# Side-chain changes in a minibinder for leucine-responsive regulatory protein

A loop methionine, approached by two binder helices at once, marked one end of the site on leucine-responsive regulatory protein from Pseudomonadota. Beside it lay a strand with an available backbone edge and a helix bearing both hydrophobic and charged side chains. Nothing was measured in a lab: every structure and outcome here was computed.

Target sequence: MMKLDAWDKKILTLLQRNNRLSQREIADRISLSPSAVNRRIAALEDAGVIKGSVSLVDASKVGRPITIMVQVTIENERLDLLEEDKQRFVNCPQVQQVYYVTGDFDFLLVINVRDMAEYDALTRELFFASGNIKSFRTIVSMQNAKQEMTVIIE

Starting binder, 83 residues: SRRLKRVEKVVEKIQDLLKEALKQKNFTEAEKNKVYKRIKELNREFDEITGPKASILANPAFRALHMAFLATAVAIIQYLKAN

Computed backbone of the complex, before any changes:
């Protein structure tokens, strides 16, 4: 288990805002040497605190403007069937997020699609093909008021 | 069937809502919220008739009506965003 000190937290905060900052630029801002910044970043990556670096893309600007949340209830919670359902959802490229949840349903999916014809096809693959899906509720987003990938770091 | 005819009626209602919305070019936020509320009411009506049951929604007739409903809702939402 990696313990984060104040310097690690400052590095993570800066990188979440702009991951194009060089280790020199970070070092200047937080008063460390570039070599110390580099070692800390490597340690954060090795520990899995930094999971990776990607560009954030607005789905509506690349032809997938419809965001859908789906509440899924499974029929049988037997571990092998649960894992099969989970992997089918996780492996679907249009599914952006999969949560196994508390409450009165089992999975929450977040999906981005081109149009409702694409969603219709996905429901066949994701929900109808397996036989283990008892019910699902489709929730179309009317406004994506906030979709953040960043996390607050104290 | 009785359930299918009830769903067809709900789909007609949301299609009428789209036709009415298209007659207007500029919406206040209050007018948009009124339309959003109506979409939510019609969606509840659809769900009350079919439930979220996968077996019912797998039926080709119900699936087509479900997709027609959702596609119409999306069309209204996109039109309000643009106007």
């Amino acid at each position: 288990m990696m313990k984060l000190d104040a310097w690690d937290k400052k590095i993570l905060t800066l990188l979440q805002r702009n991951n194009r900052l060089s280790q020199r630029e970070i070092a200047d801002r937080i008063s460390l040497s570039p070599s110390a910044v580099n070692r800390r970043i490597a340690a954060l990556e090795d520990a899995g605190v930094i999971k990776g670096s990607v560009s954030l893309v607005d789905a509506s600007k690349v032809g997938r403007p419809i965001t859908i949340m789906v509440q899924v209830t499974i029929e049988n919670e037997r571990l092998d069937l649960l894992e099969e359902d989970k992997q089918r959802f996780v492996n679907c490229p249009q599914v952006q997020q999969v949560y196994y949840v508390t409450g009165d349903f089992d999975f929450l999916l977040v999906i981005n699609v081109r149009d409702m014809a694409e969603y219709d096809a996905l429901t066949r693959e994701l929900f109808f093909a397996s036989g283990n899906i008892k019910s699902f509720r489709t929730i179309v987003s009317m406004q994506n008021a906030k979709q953040e990938m960043t996390v607050i770091i104290e | 069937s009785r359930r299918l005819k009830r769903v067809e009626k709900v789909v007609e209602k949301i299609q009428d809502l789209l036709k009415e919305a298209l007659k207007q070019k500029n919406f206040t936020e209050a007018e948009k919220n009124k339309v959003y509320k109506r979409i939510k009411e019609l969606n509840r009506e659809f769900d009350e008739i079919t439930g979220p049951k996968a077996s019912i929604l797998a039926n080709p007739a119900f699936r087509a009506l479900h997709m027609a409903f959702l596609a119409t809702a999306v069309a209204i939402i996109q039109y309000l965003k643009a106007n």

In the starting complex, binder helices 2 and 4 met at that methionine, target M142. Short helix 3 and the loop before it lay along target I133 to R137, while helix 4 also crossed target M116 and D120. All mutations were in the binder, and each variant was compared with the current lead, initially the starting design.

## 1. L57I + R63A

Given L57I + R63A, the model expected essentially unaltered binding. In helix 3, isoleucine kept the leucine's contacts with target F128 and F136 and added S135. In helix 4, alanine gave up the arginine's packing on F128 but also removed a positive charge near target R124. Those effects may have offset each other. Neither mutation was kept.

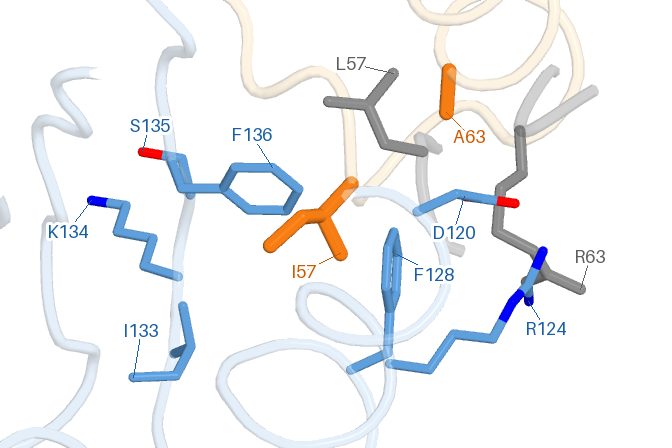
L57I + R63A near target R124, F128 and F136, with old side chains in gray, new ones in orange and target residues in blue. Here and below, any dashes link polar atoms that lie close in one sampled model; only those that persist from model to model count as bonds in the text.

## 2. L57M + A58S

It seemed that L57M + A58S was inconsequential for predicted binding. Like isoleucine, methionine at 57 reached target F128, S135 and F136, suggesting that this aromatic patch accepted several hydrophobic shapes. The more polar serine at 58 lost the alanine's contact with F128. The starting design remained the current lead.

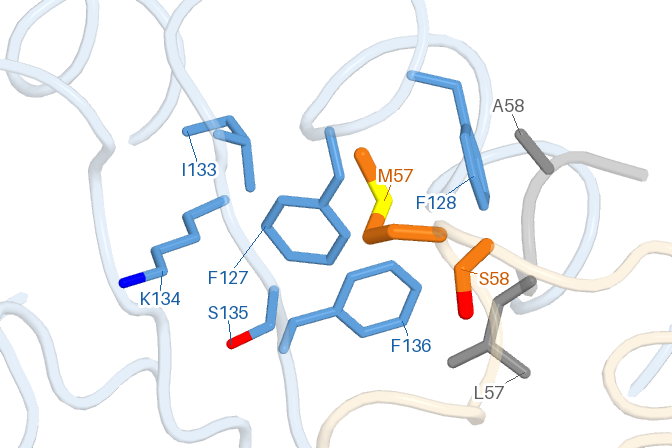
L57M + A58S beside target F128, S135 and F136.

## 3. M67I

With M67I in the binder, engagement with the target was predicted to be preserved. The helix 4 methionine had rested against target Y119 and D120, whereas the shorter, branched isoleucine reached only D120. The Y119 contact therefore appeared dispensable here. The mutation was not adopted at this step.

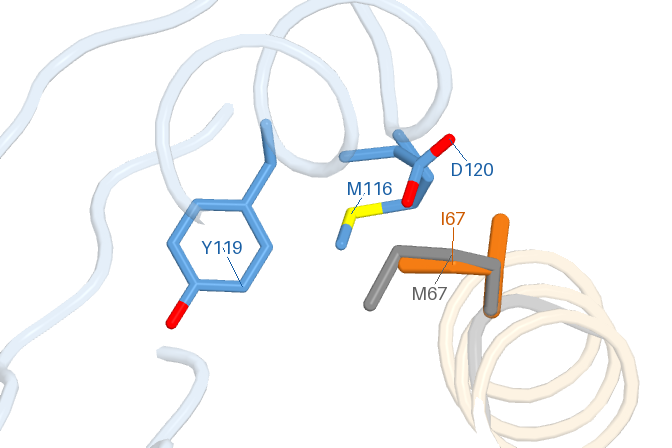
M67I facing target M116, Y119 and D120.

## 4. D47N + A71L

Following D47N + A71L, computed binding was reduced. Asparagine in helix 2 still touched target R137 but lacked the charge for the aspartate's salt bridge. Leucine at 71, in helix 4, met target M116 as alanine had. Elsewhere, binder L57 lost target F128, while binder R63 gained hydrogen bonds to target T123 and the D120 backbone. Lost charge pairing or added bulk could have been responsible, and both mutations were dropped.

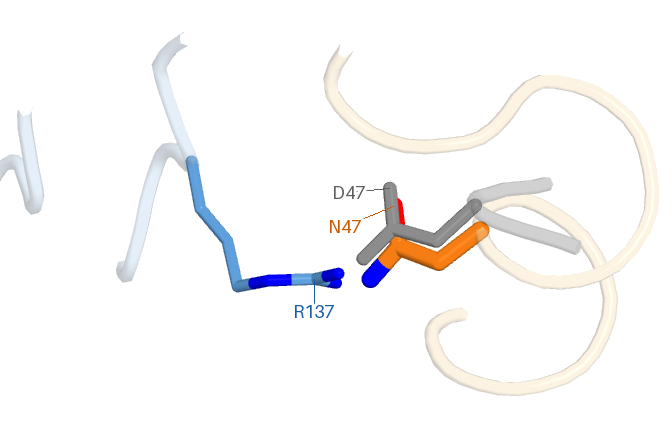
D47N next to target R137.

## 5. Y36P + M67G

For Y36P + M67G, the predicted direction of binding was sharply downward. The model could no longer place the binder reliably. Y36, in helix 2, had covered target M142, and M67 had lain against target Y119 and D120. Proline interrupts helical hydrogen bonding and glycine favors flexibility, so damage to the helices may have compounded the loss of side chains. The variant was discarded.

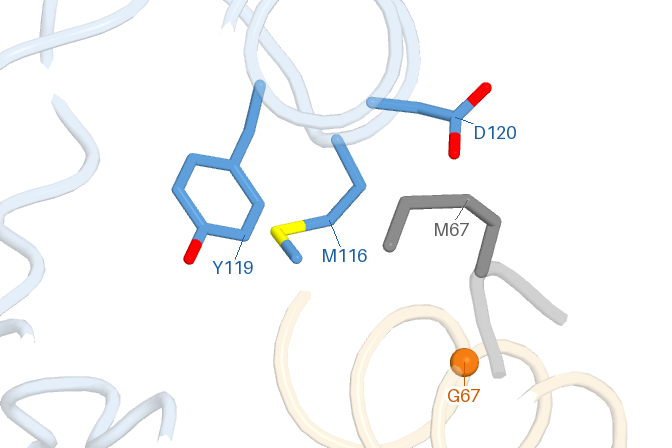
M67G with target M116, Y119 and D120.

## 6. L70S + V74K

Given L70S + V74K, the model expected greatly diminished binding, and the binder's position again became uncertain. On helix 4, L70 had contacted target M116 and T138, and V74 had contacted target I66 and M116. A small hydroxyl and a charged amine were probably poor partners for this largely nonpolar surface, though their effects could not be separated. Neither was retained.

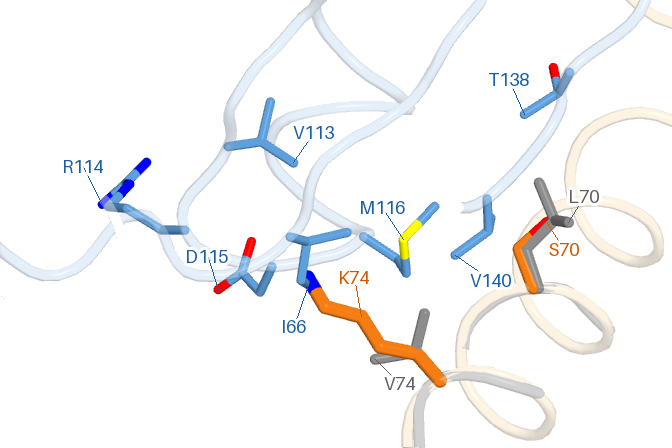
L70S + V74K laid onto the earlier design's pose, near target I66, M116, T138 and V140.

## 7. N59Q

N59Q appeared strongly favorable to predicted binding. Neither amide made a lasting target contact from this loop between helices 3 and 4, so direct contacts did not explain the gain. Elsewhere, binder I39 reached target M142, binder D47 added packing against target R137, and binder R63 formed a hydrogen bond to the backbone of target D120. The longer side chain may have subtly changed how the helices settled. This variant became the current lead.

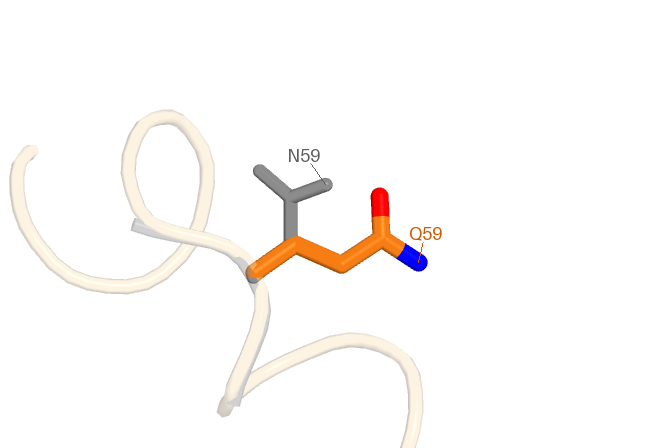
N59Q, with no target residue close enough to be drawn.

## 8. P52N + M67I

When the binder took on P52N + M67I, its modelled engagement was enhanced. In the loop before helix 3, asparagine retained the proline's backbone hydrogen bond to target F136 and its contact with R137, and also packed against F136. Isoleucine at 67 exchanged target Y119 for M116 while keeping D120. Binder D47 lost its added packing on R137.

M67I alone had been neutral, which hinted at a role for N52, but that comparison predated N59Q. Both mutations joined N59Q in the current lead.

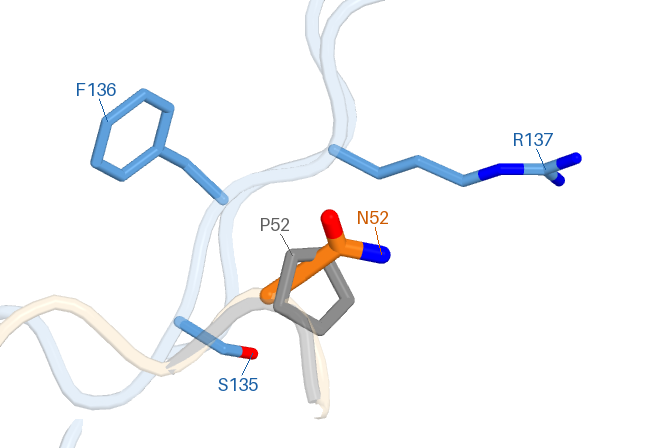
P52N along target S135, F136 and R137.

## 9. N52Y + I67K

Following N52Y + I67K, predicted binding was reduced. Tyrosine kept the backbone hydrogen bond but, despite its size, lost the packing against target F136. Lysine touched target A117 and D120 in place of M116 and D120, forming no salt bridge. Binder H66 also lost target F136, and binder V74 lost target V140. Looser nonpolar packing plausibly explained the decline, and the current lead stood.

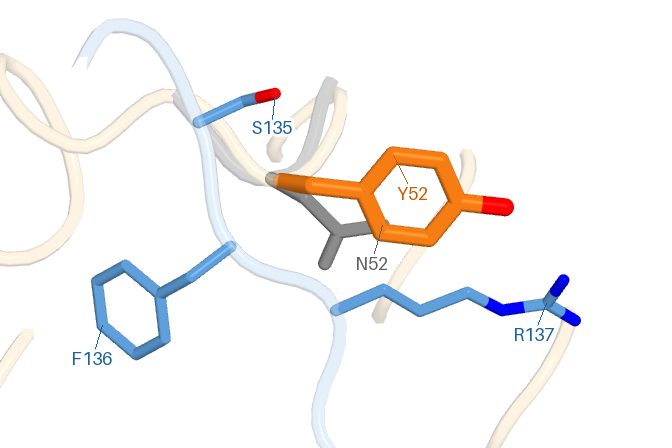
N52Y along target S135, F136 and R137.

## 10. F27Y + F62Y

For F27Y + F62Y, computed binding moved in neither direction appreciably. Each mutation added a hydroxyl to an aromatic ring, one in a loop and one in helix 4. Neither position engaged the target consistently before or after, which fitted the lack of effect. The pair was not carried forward.

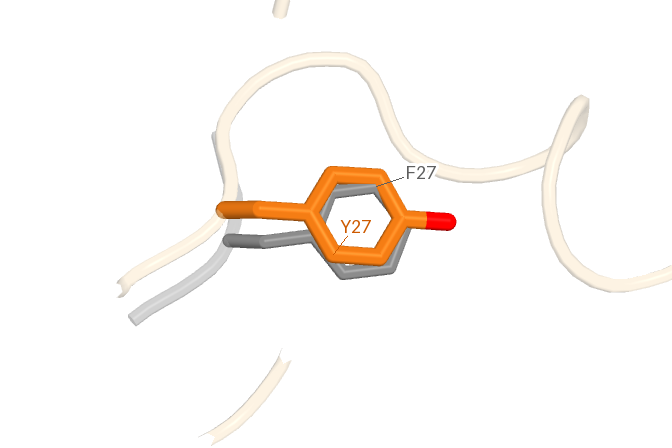
F27Y, with no target residue near enough to be shown.

## 11. R63V + I67H

Given R63V + I67H, the model expected much weaker binding. In the current lead, R63 had made a salt bridge and a hydrogen bond with target D120, the latter to its backbone, and had lain against target F128. Valine only grazed target R124 and F128. Histidine kept the contacts with target M116 and D120 and added a hydrogen bond to D120, while binder D47 regained packing on target R137.

Losing the arginine may have been costly, although R63A had been tolerated alongside L57I in the starting design, and histidine could have shared the blame. Both mutations were rejected.

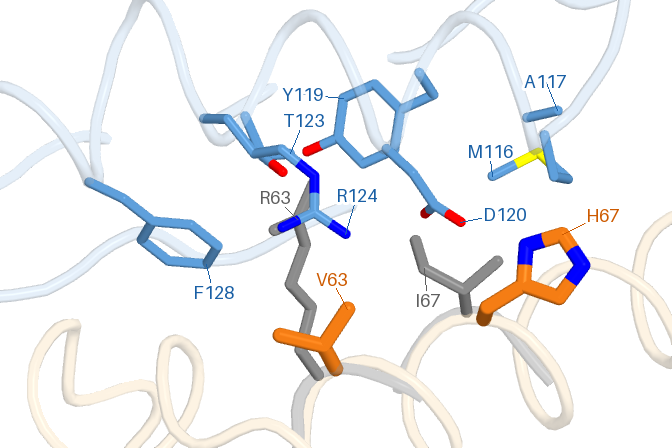
R63V + I67H opposite target M116, D120, R124 and F128.

## 12. L57E

L57E appeared highly unfavorable to predicted binding. Glutamate abandoned the leucine's contacts with target F128 and F136 and ended up near target E75, another negative charge. The binder shifted: its I56 now met target F127, F128 and I133, but its N52 lost the backbone hydrogen bond to F136, its A54 left I133 and its I39 left M142. Together with the tolerance of isoleucine and methionine, this suggested that position 57 needed to be hydrophobic. Leucine stayed.

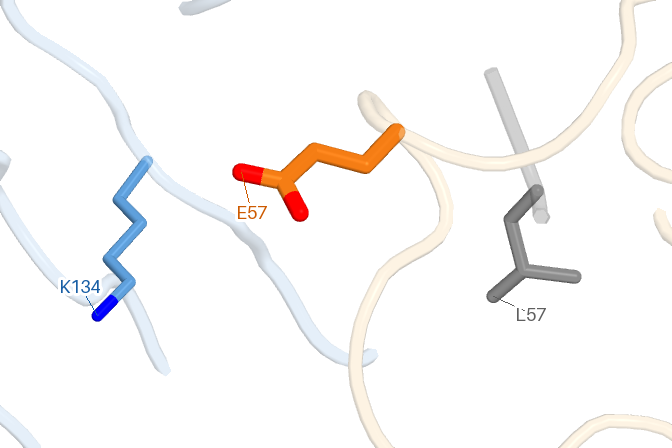
L57E near target K134, with the old binder laid onto the new pose.

## 13. A71L

With A71L in the binder, engagement was predicted to be impaired. Both alanine and leucine touched target M116, so the contacts alone did not account for the loss. Space between the helices may have been too tight for a larger side chain. The result also suggested that A71L had contributed to the decline in variant 4. Alanine was retained.

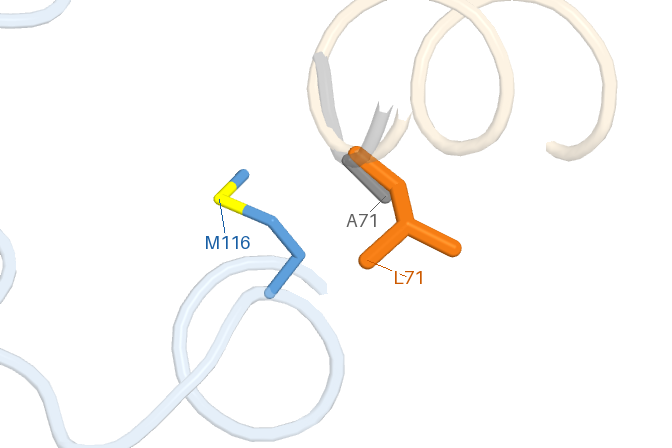
A71L against target M116.

## 14. N43F

Following N43F, modelled binding was about the same. The helix 2 asparagine had only brushed target T138, and phenylalanine brushed T138 and V140. The ring apparently buried too little surface for its hydrophobicity to matter. The current lead was unchanged.

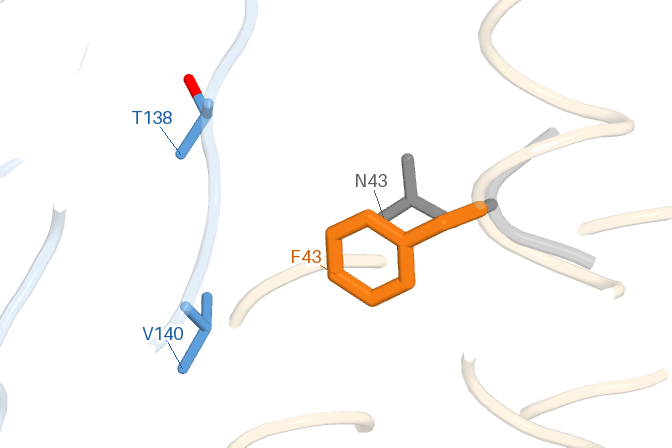
N43F near target T138 and V140.

## 15. R63Q + A71R

For R63Q + A71R, the predicted direction of binding was downward. Glutamine formed hydrogen bonds with target D120 and T123 and kept F128, but as a neutral residue it could not maintain the salt bridge. Arginine at 71 still met target M116, and binder H66 lost target F136. Crowding at 71 would fit the leucine results, though the lost charge at 63 may also have counted. The pair was set aside.

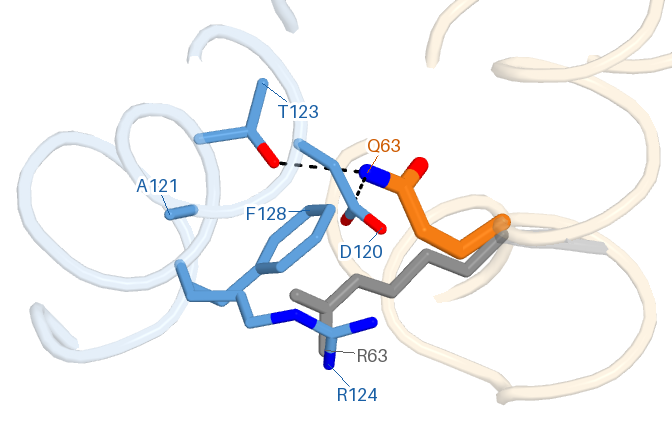
R63Q among target D120, T123, R124 and F128.

## 16. Q15R + A58Q

Given Q15R + A58Q, the model expected little change in binding. Position 15, in helix 1, made no persistent target contact with either residue. Glutamine at 58 touched target F128 as alanine had, and binder A54 gained a contact with the same ring. As with serine earlier, position 58 seemed permissive. Neither mutation was adopted.

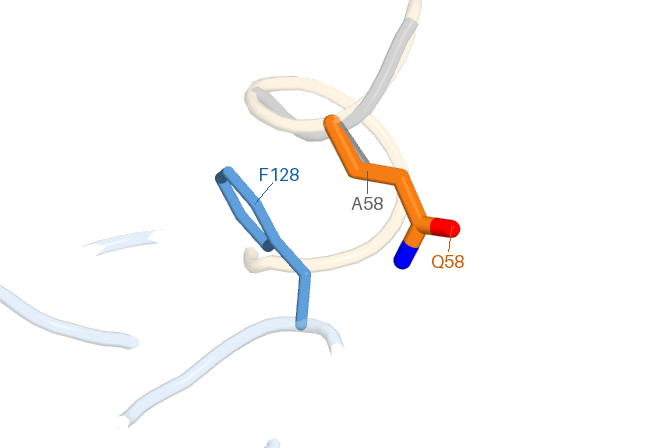
A58Q beside target F128.

## 17. N52D + L70M

N52D + L70M seemed to weaken predicted binding severely. Aspartate kept the backbone hydrogen bond and gained a salt bridge with target R137, but lost the packing against F136. Methionine retained target M116 and T138 but not Y119, which L70 had reached in the current lead. Binder H66 also lost F136. The new charge pair apparently could not offset the poorer packing, though neither mutation was tested alone. The variant was not kept.

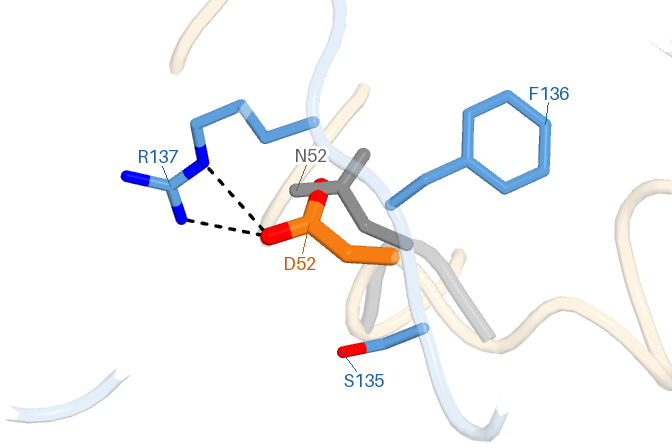
N52D along target S135, F136 and R137.

## 18. The resulting design and what the target favored

The best design was variant 8, carrying P52N + N59Q + M67I. Its interface was modelled with confidence, and its predicted binding was far better than that of the starting design.

Final sequence: SRRLKRVEKVVEKIQDLLKEALKQKNFTEAEKNKVYKRIKELNREFDEITGNKASILAQPAFRALHIAFLATAVAIIQYLKAN

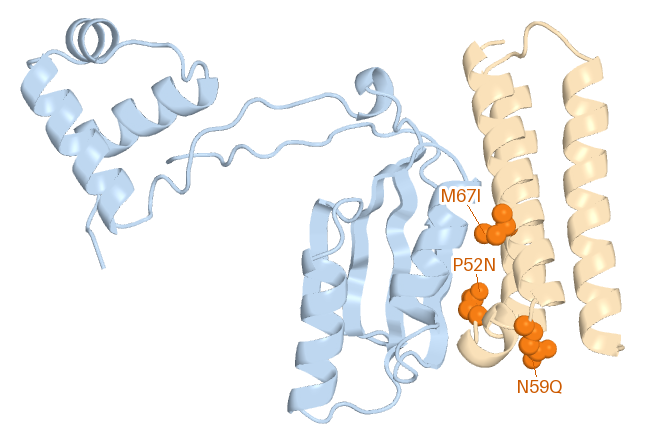
The whole final complex, with the target in pale blue, the binder in pale orange and side chains that differ from the start as orange spheres.

The predictions favored a largely nonpolar face on binder helix 4: I67, L70, a small A71 and V74 around target M116. They also favored a hydrophobic residue at binder 57 against target F128 and F136. Binder Y36, I39, K40 and I77 enclosed target M142, with K81 hydrogen bonding to its backbone, although most of these were never varied.

Polar contacts framed this core. Binder N52 and A54 paired with the backbone of target F136 and K134, while binder D47 and R63 formed salt bridges with target R137 and D120. Glutamine at 59 was preferred to asparagine without directly engaging the target.

The predictions argued against negative charge at 57 and bulk at 71. Less certainly, because the mutations came in pairs, they disfavored polar residues at 67, 70 and 74, helix breakers at 36 and 67, and trading packing on target F136 for an extra salt bridge.